Minibinder design against a bacterial HIT domain-containing protein

A phenylalanine on a loop near the target's N-terminus marks this site, alongside a leucine and an isoleucine from a nearby helix. The target is a bacterial HIT domain-containing protein, and the binder is a helical chain of 88 residues. All structures and outcomes here are computed, not measured.

Target sequence: MPDCLFCKIARKEFGSAVIYENGDVLAFLDINPRAPGHAMVVSRTHSETLLDLPDEALAPLFEGVKTVTAMLERALAPDGFTIGINHGKASGQAVDHLHVHVIPRFTGDGGGSIHTVVSPAKERGWNANGASHLRSPNPQAKSEAHPPKEALEEMAARIRKAQ

Starting binder: MKELYNIIKKFLPDDPEFDRDQFFDAISIIMYYPSDIEDEEKLRKEFRELFLNQVKIYAPDMSEEEKDKMFNELYEYFLKELEEERNQ

In silico complex, binder last:
Amino acid sequence: MPDCLFCKIARKEFGSAVIYENGDVLAFLDINPRAPGHAMVVSRTHSETLLDLPDEALAPLFEGVKTVTAMLERALAPDGFTIGINHGKASGQAVDHLHVHVIPRFTGDGGGSIHTVVSPAKERGWNANGASHLRSPNPQAKSEAHPPKEALEEMAARIRKAQ
Amino acid sequence: MKELYNIIKKFLPDDPEFDRDQFFDAISIIMYYPSDIEDEEKLRKEFRELFLNQVKIYAPDMSEEEKDKMFNELYEYFLKELEEERNQ
């Protein structure tokens, strides 16, 4: 679908906190950040998931991921990164355009590793039908508030300047 | 924000396996990106396109009547929030 949200962002039809772009990729800050500098890297080629992405777009996408990770390292000096893809609805993909999350990690940030995204199958009675009842955090906790647009623009400018 | 959650829950499928938090997050995206559009006709069009795309992904069995009702409530709420931001 060429009119998806991330296609429109890539065509500059919507404003976003862009930190990096070239002819193949665009990177911008997540409006629901899990950490300072939490970014998404998208291919300008519209594909819904990794399985749909043309092979020739794979290297440019992950070269972009590497570049963005290095930019965030220089700008924010995190203690590490979590880099990942939510592939499909069950994994929480909210936009049907492949995007790679780059999440700066800081010692003591309270986050876990990728292993904590899904509980061990034996603890939940996991089965192949996806009958997991793992619950998301309560949305009424009000952590959903988006940072002000100005704050995201300032973070994007900080990241660009640290290059 | 309590008001946005109350709007969304009116339209949630009655299915214990439906991920309500995921749907809430997906809908909140459409509040963010079009907010800088100044042309009222374009604003409504872009908001609706984002809304329909999210419903296609997360609530594909929603009837046309339900989609129309939900869209109207969400768009009215969005305009209210936009007016409040401009008055700060």

That phenylalanine is target F14. At the start, binder Y33 on helix 2 and L50 on helix 3 lie against it and target L5, while binder Q22, Q54 and Y58 hydrogen-bond to the target backbone between K89 and A94. Each design edits the template, meaning the best design so far, and is compared with it.

Design 1 makes E46->D and Y58->W, and ranks worse. The binder can no longer be placed reliably. On helix 3, E46 forms a salt bridge with target K8 and touches F14, while Y58 hydrogen-bonds to the backbone of target K89, Q93 and A94. Aspartate has less reach and tryptophan lacks the hydroxyl, so either edit could be responsible.

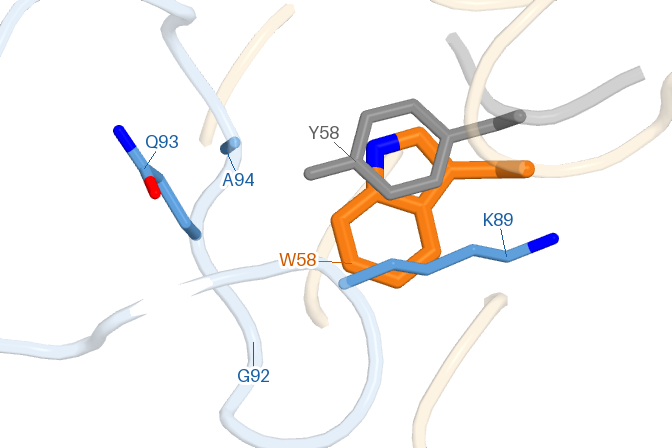
Y58->W near target K89, G92, Q93 and A94, with the old side chain gray, the new one orange and target residues blue. In every panel, a dashed line is a polar contact in that particular model; only those that persist from model to model count as bonds in the text.

Design 2, with Q22->L and Y33->F, is a poorer predicted binder. Its position on the target is uncertain. Leucine cannot reproduce the side-chain hydrogen bonding of Q22, which meets the backbone of target K89. Phenylalanine keeps the ring that Y33 sets among target L5, I9, F14 and I31, but drops the hydroxyl.

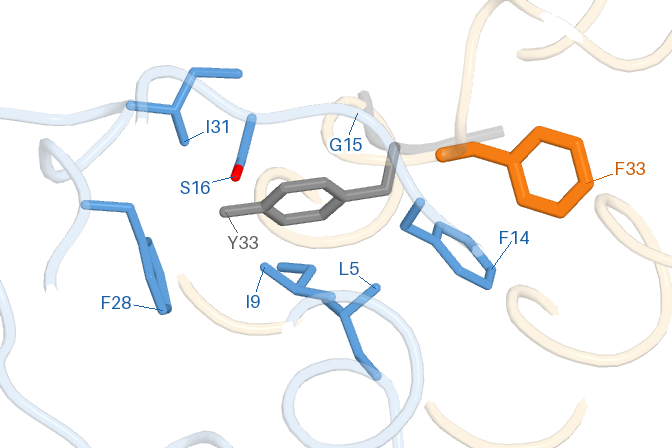
Y33->F among target L5, I9, F14 and I31.

Design 3 combines I29->A and E49->D, and ranks about level with the template. I29, on helix 2, only grazes target L5, A94 and V95, so alanine probably has little to lose. On helix 3, D49 gives up the salt bridge from E49 to target K8, suggesting that it is dispensable. Binder Q22 and Y58 lose hold of target K89, while binder D25 gains contact with target N32. The template stays.

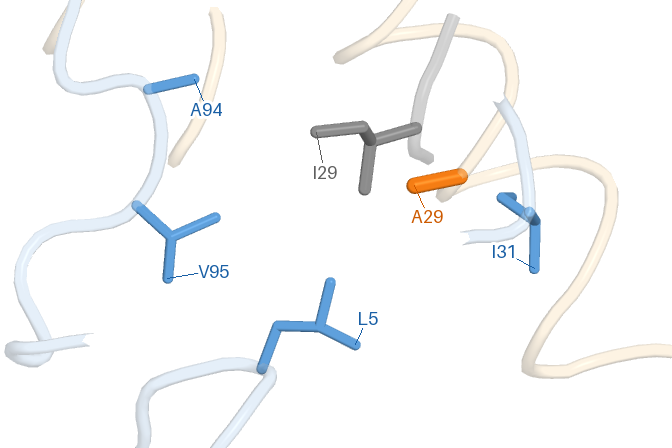
I29->A near target L5, I31, A94 and V95.

With K9->S and Q54->S, design 4 ranks worse. No dependable binding arrangement emerges. Binder K9, on helix 1, has no lasting target contact, whereas Q54 hydrogen-bonds to the backbone of target A94. Serine may be too short for that bond, though an effect on helix 1 remains possible.

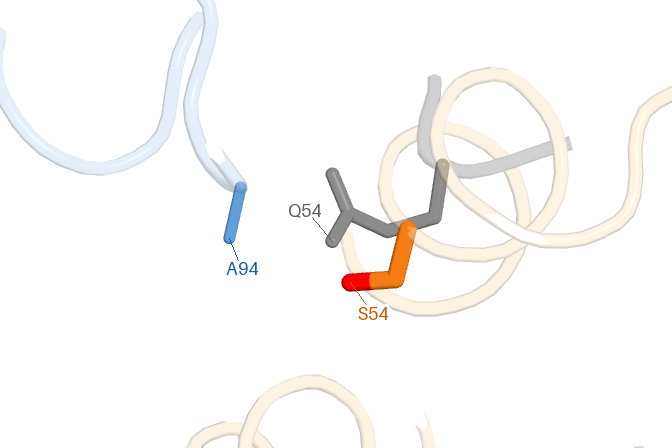
Q54->S beside target A94.

Design 5 introduces Y32->E and L50->K, and is a poorer predicted binder. The model cannot settle where it sits. Binder Y32 rests against target I31, H146 and K149, and L50 covers target L5 and F14. Both edits put charge where the template offers hydrophobic surface, and burying charge is usually costly.

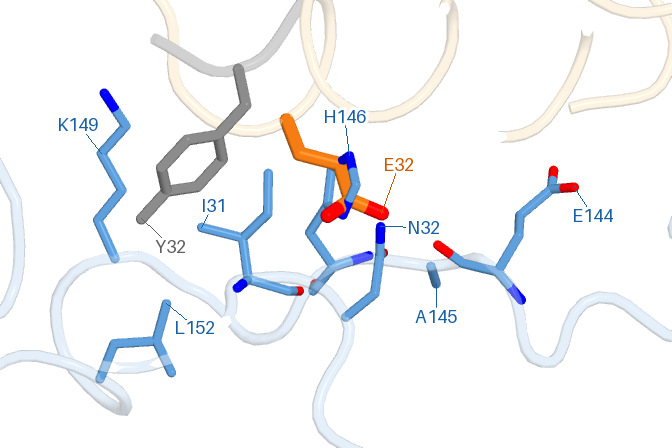
Y32->E, laid onto the template's pose, near target I31, H146 and K149.

M1->L and Y33->F give design 6, which ranks worse. Its placement is unreliable. Binder M1 touches target E144 from the chain's end, and Y33 fills the patch around target F14. A second decline involving F33 casts suspicion on it, although the contacts show no hydrogen bond for the missing hydroxyl.

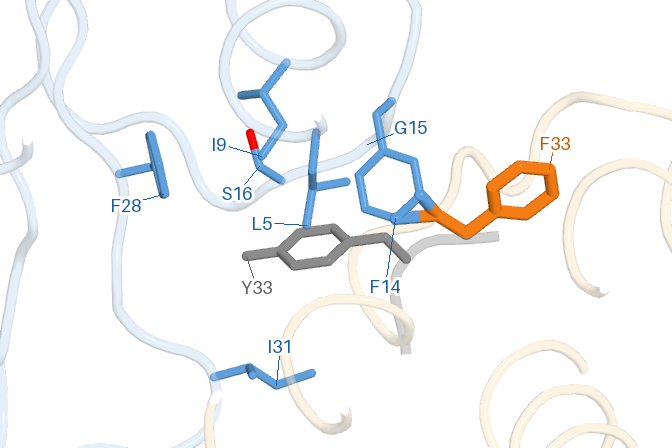
Y33->F beside target L5, I9, F14 and I31.

Design 7 carries P34->G and L50->T, and the result is a poorer predicted binder. The complex is poorly defined. Binder P34 only brushes target F14, but glycine could loosen this part of helix 2. Threonine is shorter and more polar than L50, and may cover target L5 and F14 less well.

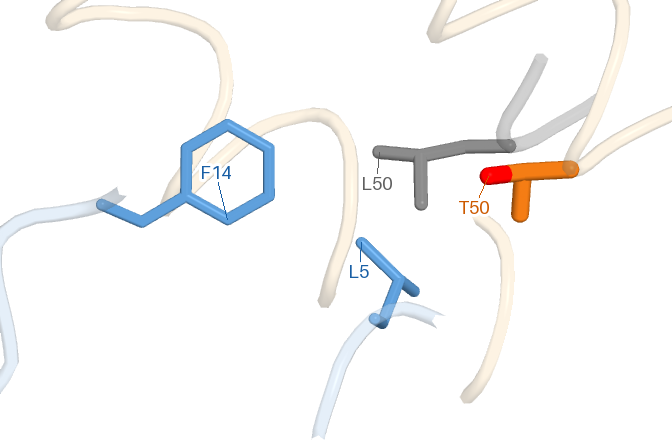
L50->T facing target L5 and F14.

In design 8 the edits are S28->L and Y33->F, and it ranks worse. Again there is no trustworthy placement. Binder S28 lies at the fringe of target N32 and H146, where leucine might crowd the interface. The recurring F33 is also a candidate, but it never appears alone.

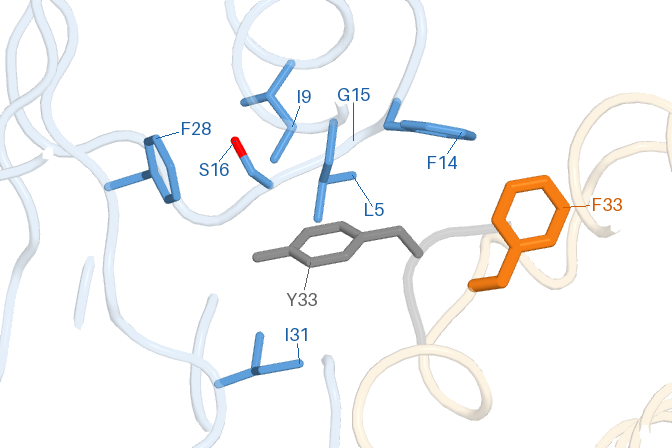
Y33->F, laid onto the template's pose, among target L5, I9, F14 and I31.

Design 9 makes D21->W, Q22->Y, Y33->M and E46->V, and is a poorer predicted binder. Its docking is unresolved. Binder D21 only skims target P137, but the other edits replace the glutamine bonded to target K89, the ring against target F14 and the charge paired with target K8. Their effects cannot be separated.

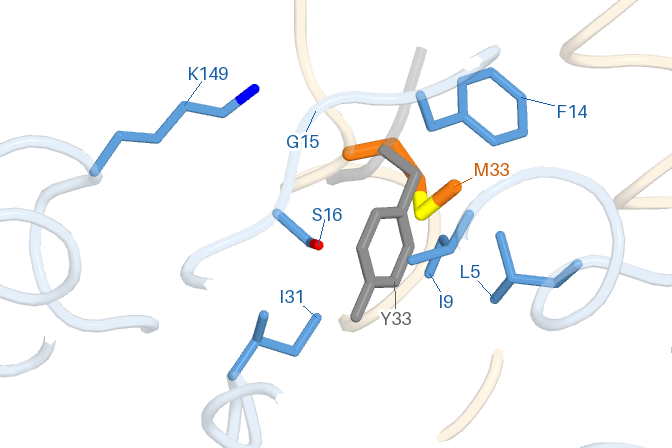
Y33->M, laid onto the template's pose, near target L5, I9, F14 and I31.

Design 10 pairs I29->M with N53->Q, and ranks better. Where I29 made glancing contact, M29 nestles against target L5, I31 and V95. On helix 3, N53 hardly reached target M1, whereas Q53 hydrogen-bonds to the backbone of target D3. Added reach plausibly helps at both positions. Binder Q22 moves its hydrogen bond from target K89 to G92, binder D25 engages target N32, and binder Y58 lets go of target K89. This becomes the template.

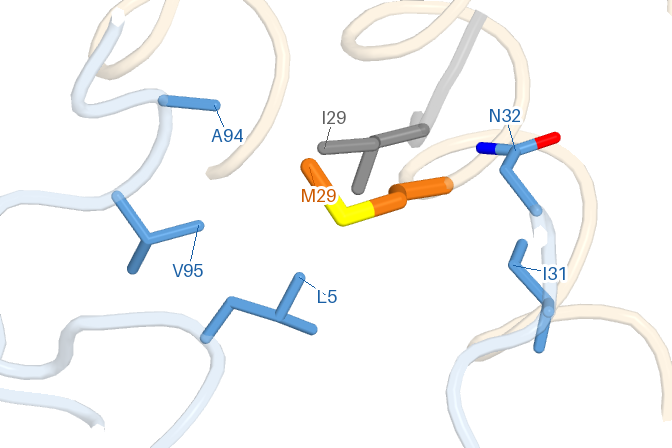
I29->M among target L5, I31 and V95.

Design 11, with Q22->T, M29->L, P34->L and E46->Y, ranks much the same. The binder shifts on the target. T22 touches target A94 in place of the bond to G92, and L29 keeps target I31 but loses L5 and V95. L34 now leans on target F14. Y46 trades the salt bridge for contact with target K8 and a hydrogen bond to target E13, whose negative charge sat close to E46. Gains and losses appear to cancel, and the template stays.

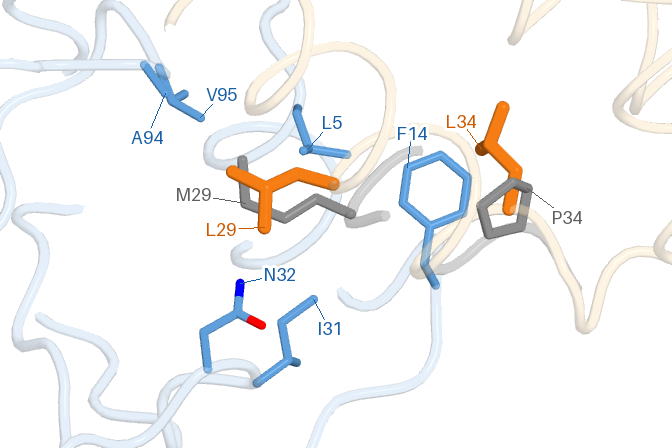
M29->L and P34->L near target L5, F14, I31 and V95.

Design 12 brings P34->T, E49->L, I57->K and F78->L, and is a far better predicted binder. On helix 3, I57 simply touched target D96. K57 forms a salt bridge with it, hydrogen-bonds to the backbone of target Q93 and lies along K89. L49 gives up the bridge to target K8 but replaces a like-charge clash with target D3 by close contact. T34 meets target F14 more fully than proline did, while position 78, on helix 4, stays off the interface.

Elsewhere, binder F18 settles against target A90 and G92, and binder D19 pairs with target K89, while the bonds from binder Q22 and D25 lapse. Better charge matching is a likely contributor, though no edit is isolated. All four enter the template.

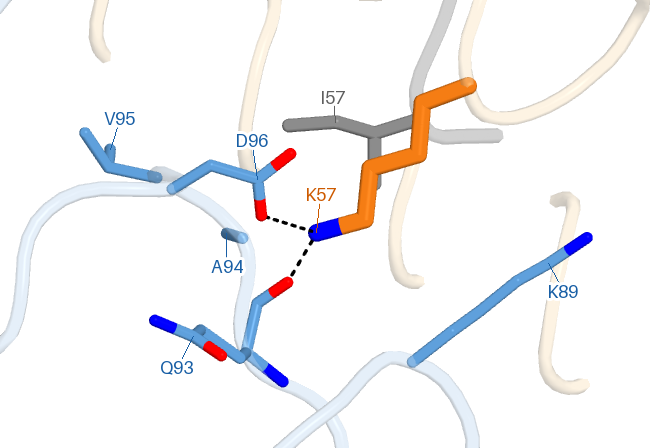
I57->K near target K89, Q93 and D96.

P16->S and D36->P make design 13, which ranks better. Both positions lie in binder loops, and neither holds a target contact before or after, since D36 has already lost its starting salt bridge to target K149. The contacts do not explain the gain, which may reflect loop geometry. Both edits are carried forward.

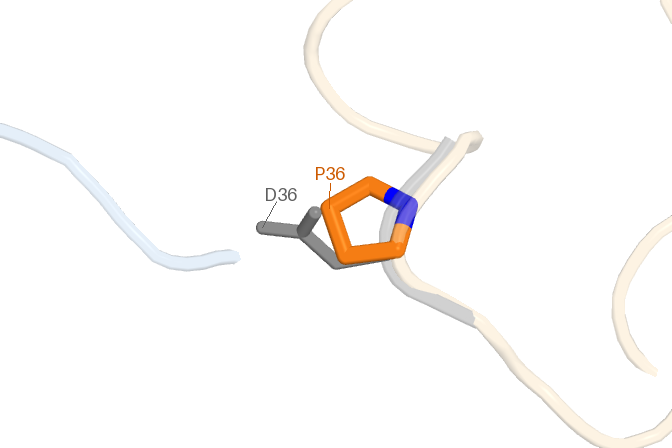
D36->P, with no target residue close enough to be drawn.

Design 14 combines M29->F, Y32->F, E46->W and Q53->A, and ranks far worse. The model finds no convincing fit. A rigid ring may not suit the space M29 fills among target L5, F6, I31 and V95, and alanine cannot reach the backbone of target D3 as Q53 does. F32 keeps the ring that Y32 lays on target I31. W46 removes the bridge to target K8, but so did the tolerated Y46, so that loss alone is an unlikely explanation.

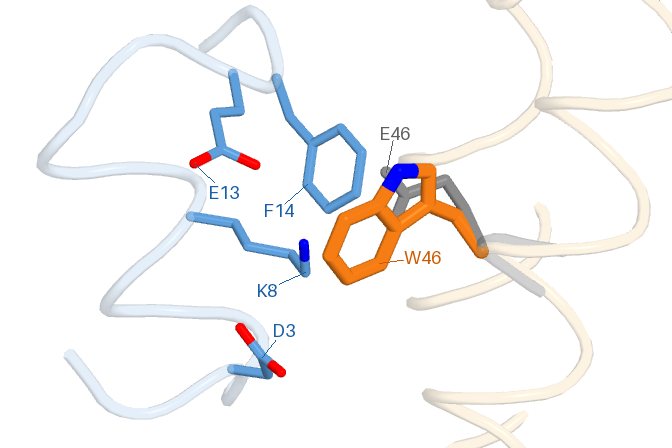
E46->W, laid onto the template's pose, near target D3, K8, E13 and F14.

Design 15 makes F18->M, A26->R, Y33->F and L50->F, and is a much poorer predicted binder. Its location is left in doubt. M18 removes the ring resting on target A90 and G92, and R26 adds bulk and charge beside target A94. Binder Y33, now also touching target G15 and S16, loses its hydroxyl. F50 may be too large for the space leucine occupies against target C4, L5 and F14.

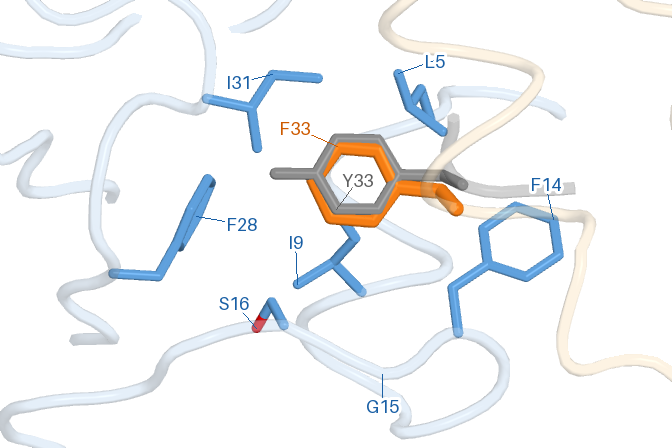
Y33->F among target L5, I9, F14, G15, S16 and I31.

With F18->I, D19->F, Y32->W and Q53->M, design 16 ranks worse. I18 loses target A90 and G92, and F19 touches target K89 without the salt bridge. M53 rests against target D3 and C4 instead of hydrogen-bonding, and binder Q54 loses its bond to target A94. W32 extends beyond target I31 to H146, K149 and L152, and binder Q22 regains its bond to target K89, but these additions apparently do not repay the losses.

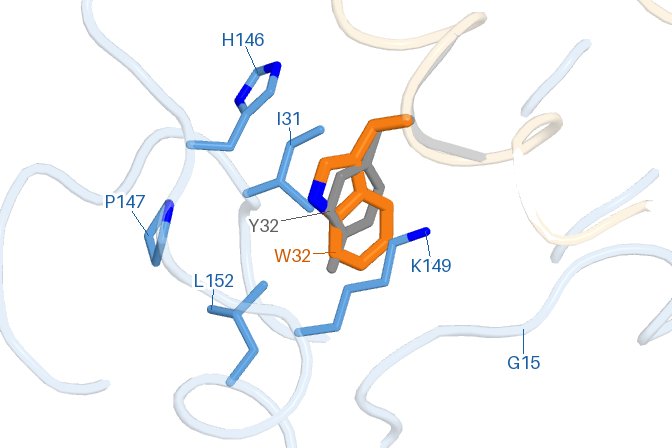
Y32->W near target I31, H146, K149 and L152, with the old binder laid onto the new pose.

The best overall is design 13, which carries P16->S, I29->M, P34->T, D36->P, E49->L, N53->Q, I57->K and F78->L. It ranks far better than the start, and its interface is predicted with confidence.

Final binder: MKELYNIIKKFLPDDSEFDRDQFFDAISMIMYYTSPIEDEEKLRKEFRLLFLQQVKKYAPDMSEEEKDKMFNELYEYLLKELEEERNQ

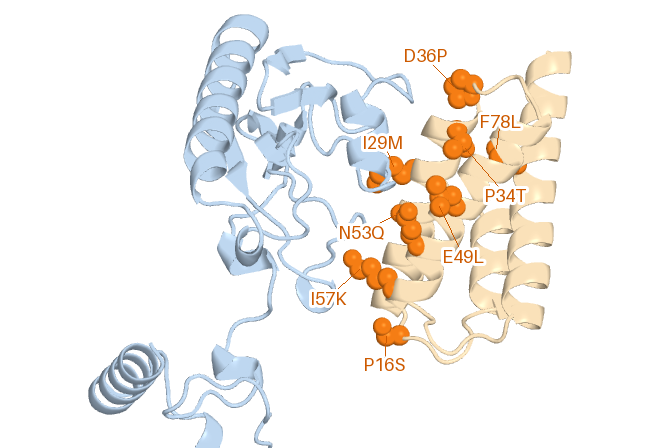
The whole final complex, with the target pale blue, the binder pale orange and side chains that differ from the start as orange spheres.

The predictions favor a binder that covers the hydrophobic patch of target L5, F6, I9, F14 and I31 with tyrosine at 33, leucine at 50 and a flexible methionine at 29, flanked by Y32 and T34. Every design that replaces Y33 or L50 ranks worse, although always in company with other edits.

Around that patch, they favor long polar side chains that reach the target backbone, with binder Q53 at target D3 and binder Q54 at target A94. Along the target's K89 to D96 stretch, they favor a binder ring at 18 against A90 and G92, an acid at 19 for K89 and a lysine at 57 for D96, with binder Q22 and Y58 alongside. Binder position 49 appears best left uncharged beside target D3, while the bridge from binder E46 to target K8 seems replaceable. They disfavor putting charge or ill-fitting bulk into the hydrophobic patch, shortening the glutamines at 53 and 54, and trading these anchors for extra contact around target H146 to L152.